Mutating a nanobody against a RelE/StbE family toxin

A phenylalanine at the end of a helix, just short of the C-terminus, marked the binding site on the target, a bacterial addiction module toxin of the RelE/StbE family. All structures and binding outcomes here were computed, not measured.

Target sequence: MTDWRRNTEMRRYQIRITELAEEDIENAGDYIAHKLKNPSAAERTVRGIRAKINSLADFPERNELDEDELLAGLGVRKDYYRNYKIYYVIEKDTIYIVRILHMLVDSKAWLYRTFGL

Starting nanobody: EVQLVESGGGLVQAGGSLRLSCAASGFTDFVPLSGWYRQAPGKQRVVVASISDRGFLIYPDSVKGRFTISRDNAKNTVYLQMNSLKPEDTAVYYCAKLDLSEPGEFHWGQGTQVTVSS

Computed backbone of the complex, before any changes:
């Protein structure tokens, strides 16, 4: 009896990676491969970011809303892979990956620009 | 095709009020943010009000308490109520909506002129 209800409540979300987020992933990989001259670390980092993104499909609400009041009001959440923050929003059964930013970047400024704030 | 059509602009004396409307059509994906922007002659376009899909409201200090953004989802229309208008509010006002299916893309209306005389 409860299994079909649990399966409905635990259904996987669809993941949509925005073009800006795809560019963020590519830029991260390119930086590590070419500026840091470490292509094997670049490959592992890109693969790890994508794996972390895919893991959100099961339980995207496991991460809290962002600490910034405006970003939280927009529904922005974040997850982490090593030195990278993965920012996303949830709409119905779809997860939109908005930006992937290095922890040293001023993420608030970049996200405000992304949302036209 | 996405369309945004602003209306409600005009000439008003200082201290007066105007209500702008923005009718939207053709959006097929998630729109997390809708807003009103204005551009005065010789200046950059700046945000004056935003409303999220969750109903969260954002106002810069220059208009806080005077301007109110609202929406009617049944009509796909966003409104800007402008009260206590000042000559400094004179600008072309644009409706804009962010569509996350398009990277970094705001869709803009054609604009409606608001002129506040002293």
């Amino acid at each position: 009896m409860t299994d079909w209800r649990r399966n409905t409540e635990m259904r996987r979300y669809q993941i949509r990676i925005t073009e800006l987020a795809e560019e963020d992933i590519e830029n991260a990989g390119d930086y590590i491969a070419h500026k840091l001259k470490n292509p094997s670390a670049a490959e592992r980092t890109v693969r790890g970011i994508r794996a972390k993104i895919n893991s959100l499909a099961d339980f995207p609400e496991r991460n809290e809303l962002d600490e910034d009041e405006l970003l939280a009001g927009l529904g922005v959440r974040k997850d982490y892979y090593r030195n990278y923050k993965i920012y996303y929003v949830i709409e119905k059964d779809t997860i939109y990956i908005v930006r992937i930013l290095h922890m040293l970047v001023d993420s608030k400024a970049w996200l405000y620009r992304t949302f036209g704030l | 095709e996405v369309q945004l059509v602003e209306s409600g602009g005009g000439l008003v004396q200082a201290g007066g009020s105007l209500r702008l409307s923005c009718a939207a059509s053709g959006f097929t994906d998630f729109v997390p943010l809708s807003g009103w922007y204005r551009q005065a002659p010789g200046k950059q376009r700046v945000v004056v009000a935003s409303i999220s899909d969750r109903g969260f409201l954002i106002y810069p200090d220059s208009v806080k308490g005077r301007f109110t953004i609202s929406r009617d989802n049944a009509k796909n229309t966003v409104y800007l109520q402008m009260n206590s208008l000042k000559p400094e509010d004179t600008a072309v006002y644009y409706c804009a909506k962010l569509d996350l299916s398009e990277p970094g893309e705001f869709h803009w209306g054609q604009g409606t002129q608001v002129t506040v005389s002293s």

Residues were numbered sequentially along each chain, not by an antibody scheme. At the start, the binder's Pro32, Leu33, Leu98 and Phe106 gathered around that phenylalanine, target Phe115. Binder Phe30 and Leu100 rested on target strand residue Tyr96, binder Asp29 formed a salt bridge with target Arg16, and CDR2 lay along the target helix carrying Leu70.

Design 1 combined S52W/L98M, and its predicted effect on binding was unfavorable. Ser52 in CDR2 had grazed target Gly73 and Leu74, while Leu98 in CDR3 had rested against target Phe115. The mutant could not be placed reliably, so its contacts offered no explanation, and neither mutation could be singled out. The starting design remained the baseline.

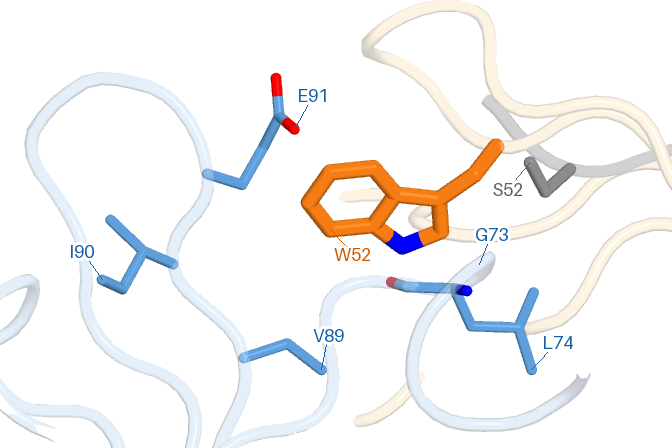
S52W near target Gly73, Leu74 and Val89, with the old side chain gray, the new one orange and target residues blue. These views use one predicted model apiece and draw its polar contacts as dashes; some don't hold up in repeat predictions, and the text doesn't count them.

Design 2, S101G: a better binder, by prediction. This CDR3 position only brushed target Arg16, before and after. Binder Asp29 lost its hydrogen bond to target Tyr96, and binder Arg54 left target Gly75, so the contacts did not explain the gain. Glycine may have let the loop bend more comfortably. S101G entered the baseline.

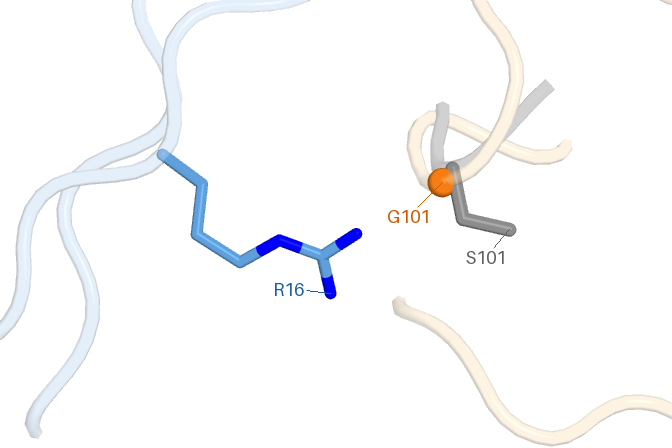
S101G beside target Arg16.

Design 3 was P103S, and in a word the prediction was neutral. The CDR3 proline had leaned on target Glu19, whereas serine skimmed target Thr18, Glu19 and Leu20. The ring's contact apparently mattered little, and the baseline stood.

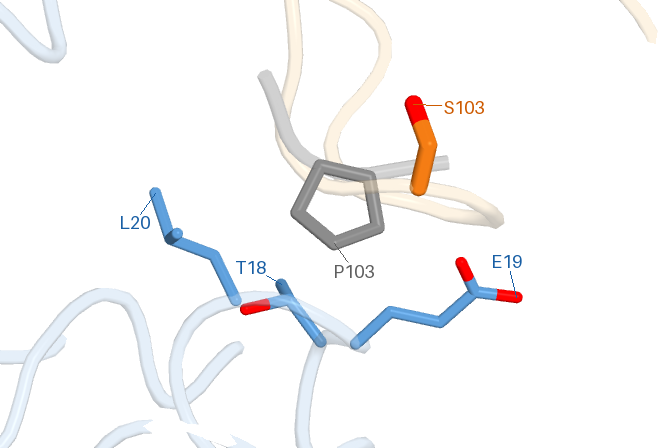
P103S with target Thr18, Glu19 and Leu20.

Design 4, P32F, was annotated as strongly affinity-enhancing in the model. Proline in CDR1 had made only marginal contact with target Phe115 in the baseline, but phenylalanine settled against target Leu74, Val89 and Phe115. Binder Phe56 and Ile58 also closed onto target Leu74. The larger ring probably filled a hydrophobic hollow between the target's helices and sheet. P32F was carried forward with S101G.

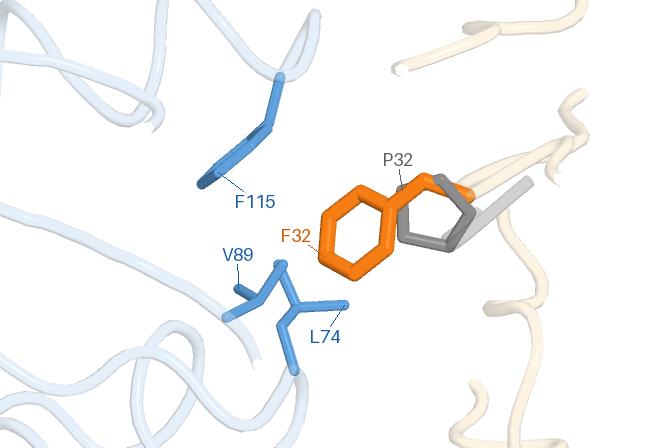
P32F among target Leu74, Val89 and Phe115.

As a variant of this baseline, design 5, F32P/D99P, was predicted to be a much weaker binder. Pro32 kept target Phe115 but gave up Leu74 and Val89, and CDR3 position 99 had no lasting contact in either form. Although CDR2 gained contacts with target Gly73 and Gly75, binder Leu33, Tyr37 and Val47 lost theirs at the target's C-terminus. Removing the ring was a plausible cause, though a proline in CDR3 could also have contributed. The pair was dropped.

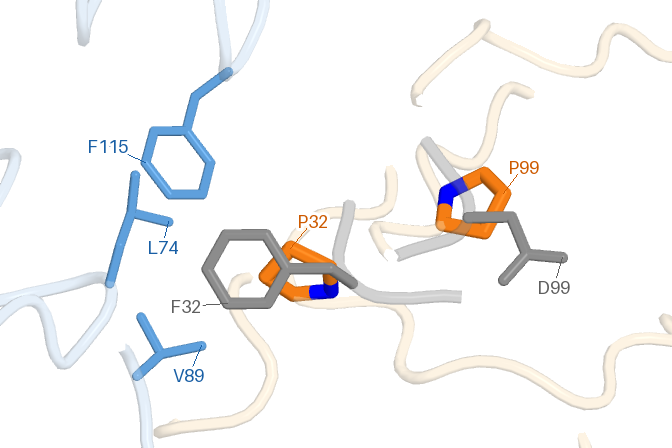
F32P/D99P with target Leu74, Val89 and Phe115.

Design 6 carried F32V, whose computed effect on binding was strongly unfavorable. Valine retained target Phe115 but not Leu74 or Val89, and binder Phe56 and Ile58 slipped off target Leu74. It was hydrophobic but seemingly too short to span the hollow. Phe32 stayed.

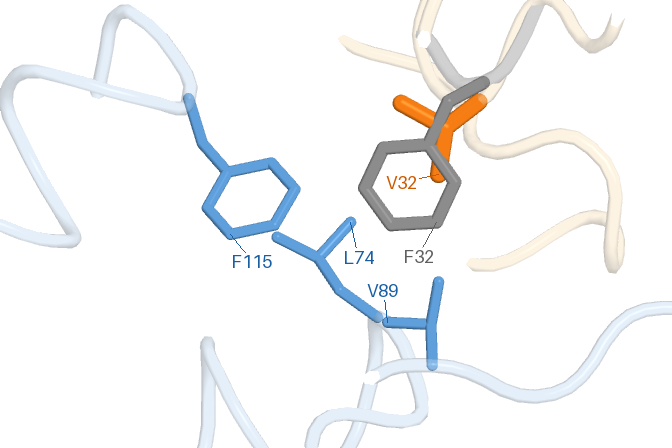
F32V among target Leu74, Val89 and Phe115.

Design 7, L100H/E102I in CDR3: a far worse binder in the model. His100 kept leucine's contact with target Tyr96 and added a hydrogen bond to target Arg16, while position 102 traded a faint contact with that arginine for one with target Thr18. Binder Phe30 came off target Tyr96, although binder Phe32, Leu33 and Pro103 gained contacts. Partly burying a polar histidine may have cost more than its hydrogen bond repaid, but the mutations were not separated. Neither was kept.

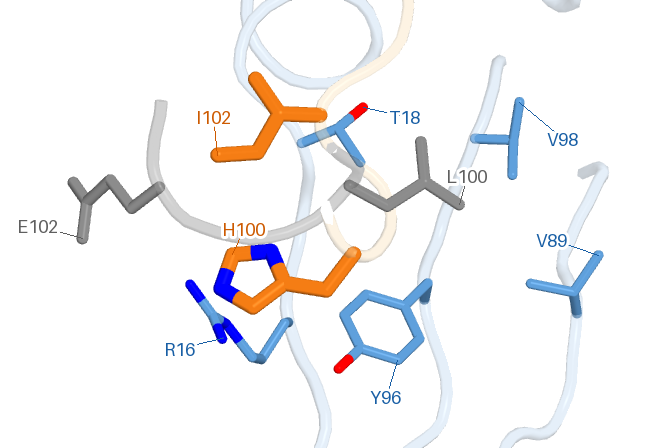
L100H/E102I with target Arg16, Thr18 and Tyr96.

Design 8 was L100T, and the prediction, in short, was much worse. Threonine still met target Tyr96, and binder Asp53 now sat near target Glu91, pairing like charges. That repulsion, or poorer coverage of the target's sheet by a smaller, more polar side chain, might account for the loss. Leu100 was retained.

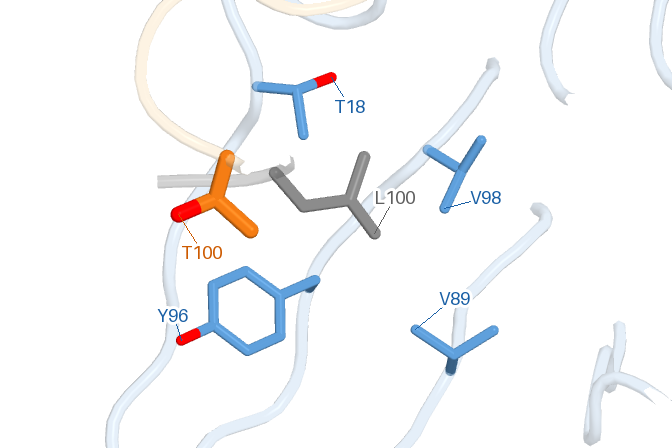
L100T with target Thr18, Val89, Tyr96 and Val98.

Design 9, F32E, was annotated as sharply reducing predicted affinity. No dependable binding geometry emerged. Phenylalanine had sat among target Leu74, Val89 and Phe115, where a carboxylate would presumably have to shed water with no partner to compensate. The baseline was unchanged.

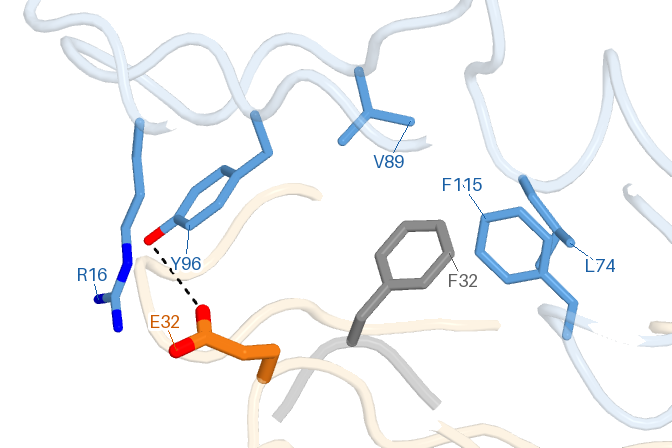
F32E with target Leu74, Val89 and Phe115.

Relative to the baseline, design 10, L33W, was expected to bind far more weakly. The CDR1 leucine had lain against target Phe115, and the mutant's position on the target was uncertain. The indole may have been too bulky, though no contacts were available to confirm this. Leu33 stayed.

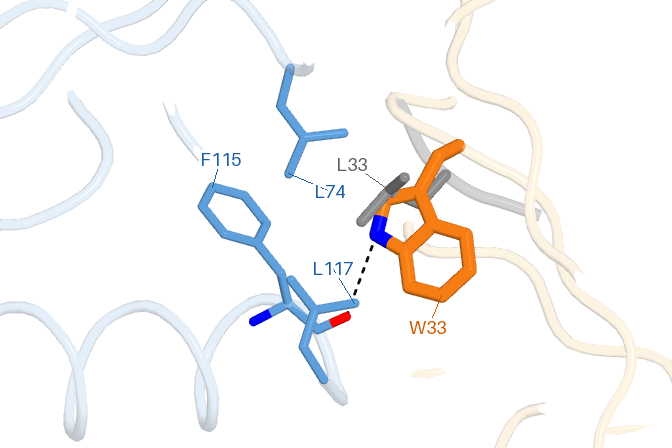
L33W near target Leu74, Phe115 and Leu117.

Design 11 paired P103S/G104I in CDR3, with a favorable predicted effect on binding. Position 103 stayed in light contact with target Glu19. Gly104 had lacked a stable partner, whereas isoleucine nestled against target Thr18, Leu20 and Val98. Binder Glu102 gained a backbone-to-backbone hydrogen bond with target Glu19, though their negative charges also drew close. Since P103S alone had been neutral on an earlier baseline, the new nonpolar packing was the likelier cause. Both mutations joined the baseline.

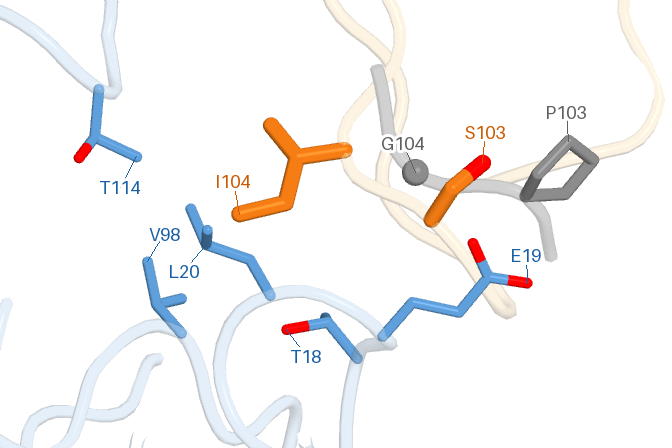
P103S/G104I with target Thr18, Glu19, Leu20 and Val98.

Design 12, F106D: a worse binder, as computed. The CDR3 phenylalanine had covered target Phe115 and Gly116, while aspartate made no persistent contact. Binder Val47 also left target Leu117, and binder Ile58 left target Leu74. Either the lost packing or the added charge could have been responsible. The mutation was set aside.

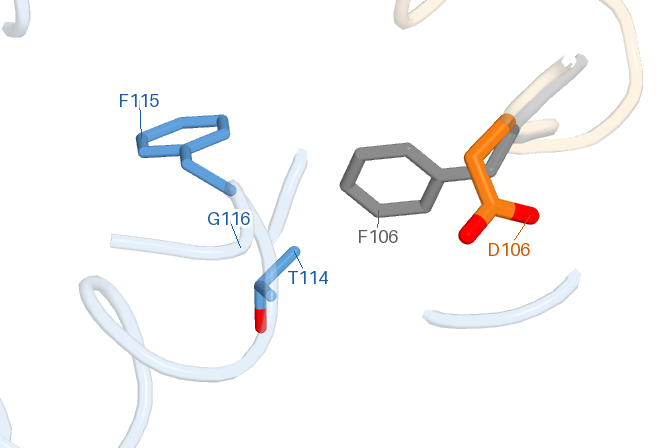
F106D beside target Thr114, Phe115 and Gly116.

Design 13 was F32P alone, and its prediction came down to two words: far worse. Proline lost target Val89 and only grazed Leu74 and Phe115. Binder Phe56 and Ile58 withdrew from target Leu74, and binder Val47 from target Leu117. The salt bridge from binder Asp29 to target Arg16 returned but evidently could not replace the aromatic packing. Phe32 was kept.

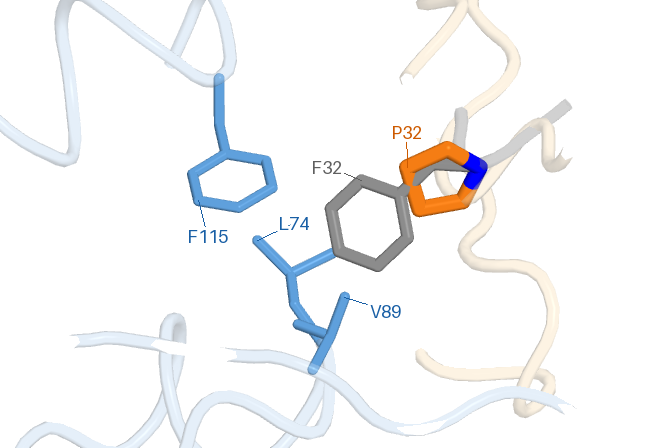
F32P among target Leu74, Val89 and Phe115.

Design 14, F106S, was annotated as roughly affinity-neutral in the model. Serine gave up target Phe115 and Gly116, with the same losses elsewhere as aspartate. This suggested that the ring was dispensable and that aspartate had suffered from its charge, perhaps because it lay near a nonpolar patch. The baseline kept Phe106.

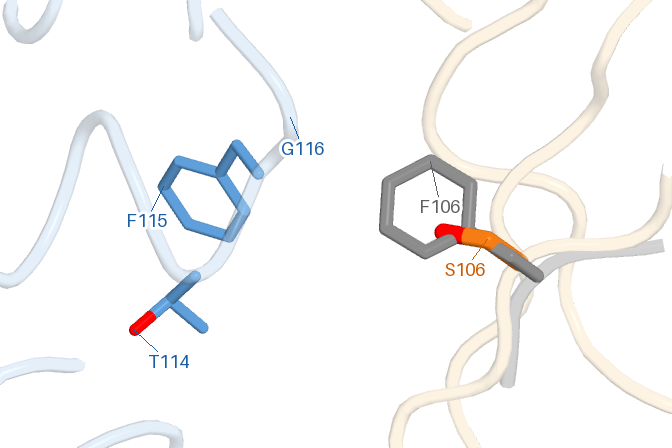
F106S beside target Thr114, Phe115 and Gly116.

Against the baseline, design 15, F32W/G101L, was modelled as a much weaker binder. Tryptophan held phenylalanine's partners and added target Val76, but binder Leu33 lost target Phe115 and binder Asp53 approached the like-charged target Glu91. Gly101 had skimmed target Arg16, Thr18 and Tyr96, whereas leucine brushed only the tyrosine. Crowding by the indole or lost loop flexibility could each have been the cause. Neither mutation was adopted.

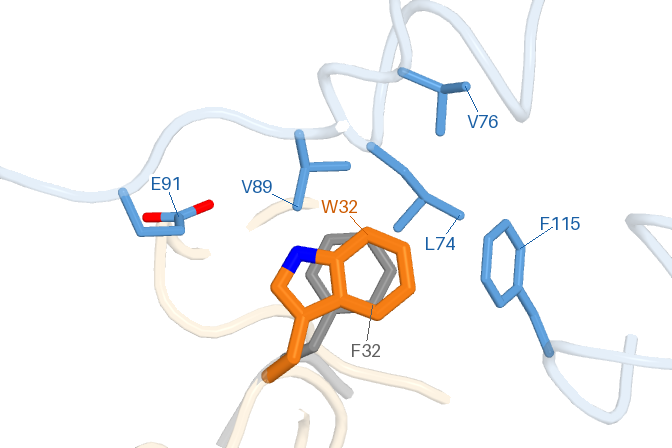
F32W with target Leu74, Val76, Val89, Glu91 and Phe115.

Design 16 combined F30I/F56Y, and the expected effect on binding was unfavorable. In CDR1, Ile30 kept target Tyr96 but lost Glu91, which now lay near binder Phe32 and Asp53. In CDR2, Tyr56 held target Leu70 and Gly73 and hydrogen-bonded to the backbone of Glu69, but released Leu74. Binder Ile104 also lost target Leu20. The new hydrogen bond seemingly did not repay the lost packing, though blame could not be divided between the mutations. The baseline stood.

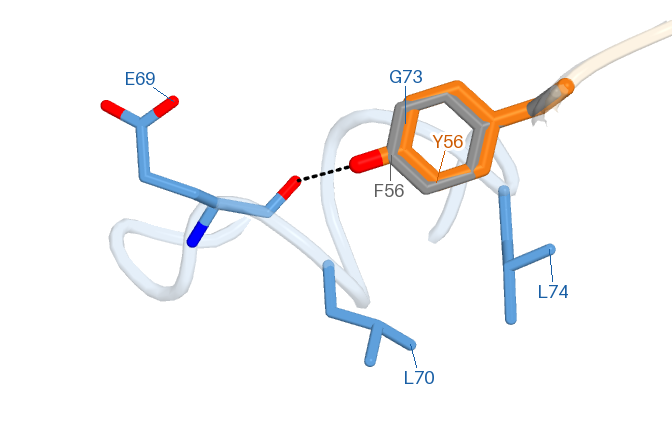
F56Y with target Glu69, Leu70, Gly73 and Leu74.

The best overall was design 11, carrying P32F/S101G/P103S/G104I. Its interface was modelled with confidence, and it was predicted to bind far better than the starting nanobody.

Final sequence: EVQLVESGGGLVQAGGSLRLSCAASGFTDFVFLSGWYRQAPGKQRVVVASISDRGFLIYPDSVKGRFTISRDNAKNTVYLQMNSLKPEDTAVYYCAKLDLGESIEFHWGQGTQVTVSS

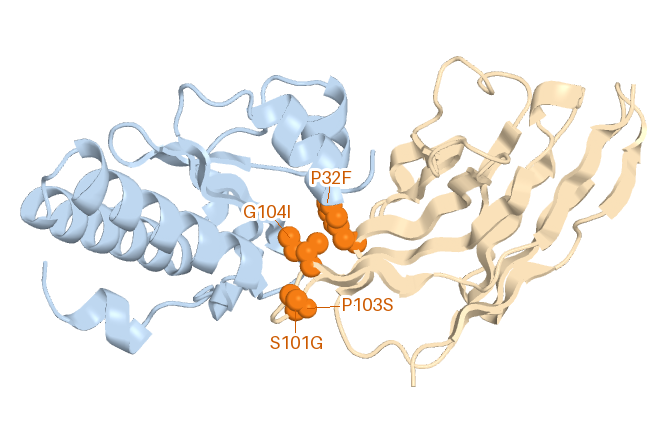
The final complex, with the target pale blue, the binder pale orange and the side chains that differ from the start as orange spheres.

The predictions favored a binder that covered this target's nonpolar surface with well-fitted hydrophobic side chains. Binder position 32 stood out, with phenylalanine bridging target Leu74, Val89 and Phe115. Around it, binder Leu33 and Leu98 met target Phe115, binder Phe30 and Leu100 met target Tyr96, and binder Phe56 and Ile58 covered target Leu70 and Leu74. Framework Tyr37 and Val47 held the target's C-terminus. In CDR3, the predictions preferred glycine at 101 and probably isoleucine at 104, while 103 and 106 tolerated serine. They disfavored a small or acidic residue at 32, tryptophan at 33, threonine at 100 and aspartate at 106, and added hydrogen bonds did not rescue designs that gave up hydrophobic packing.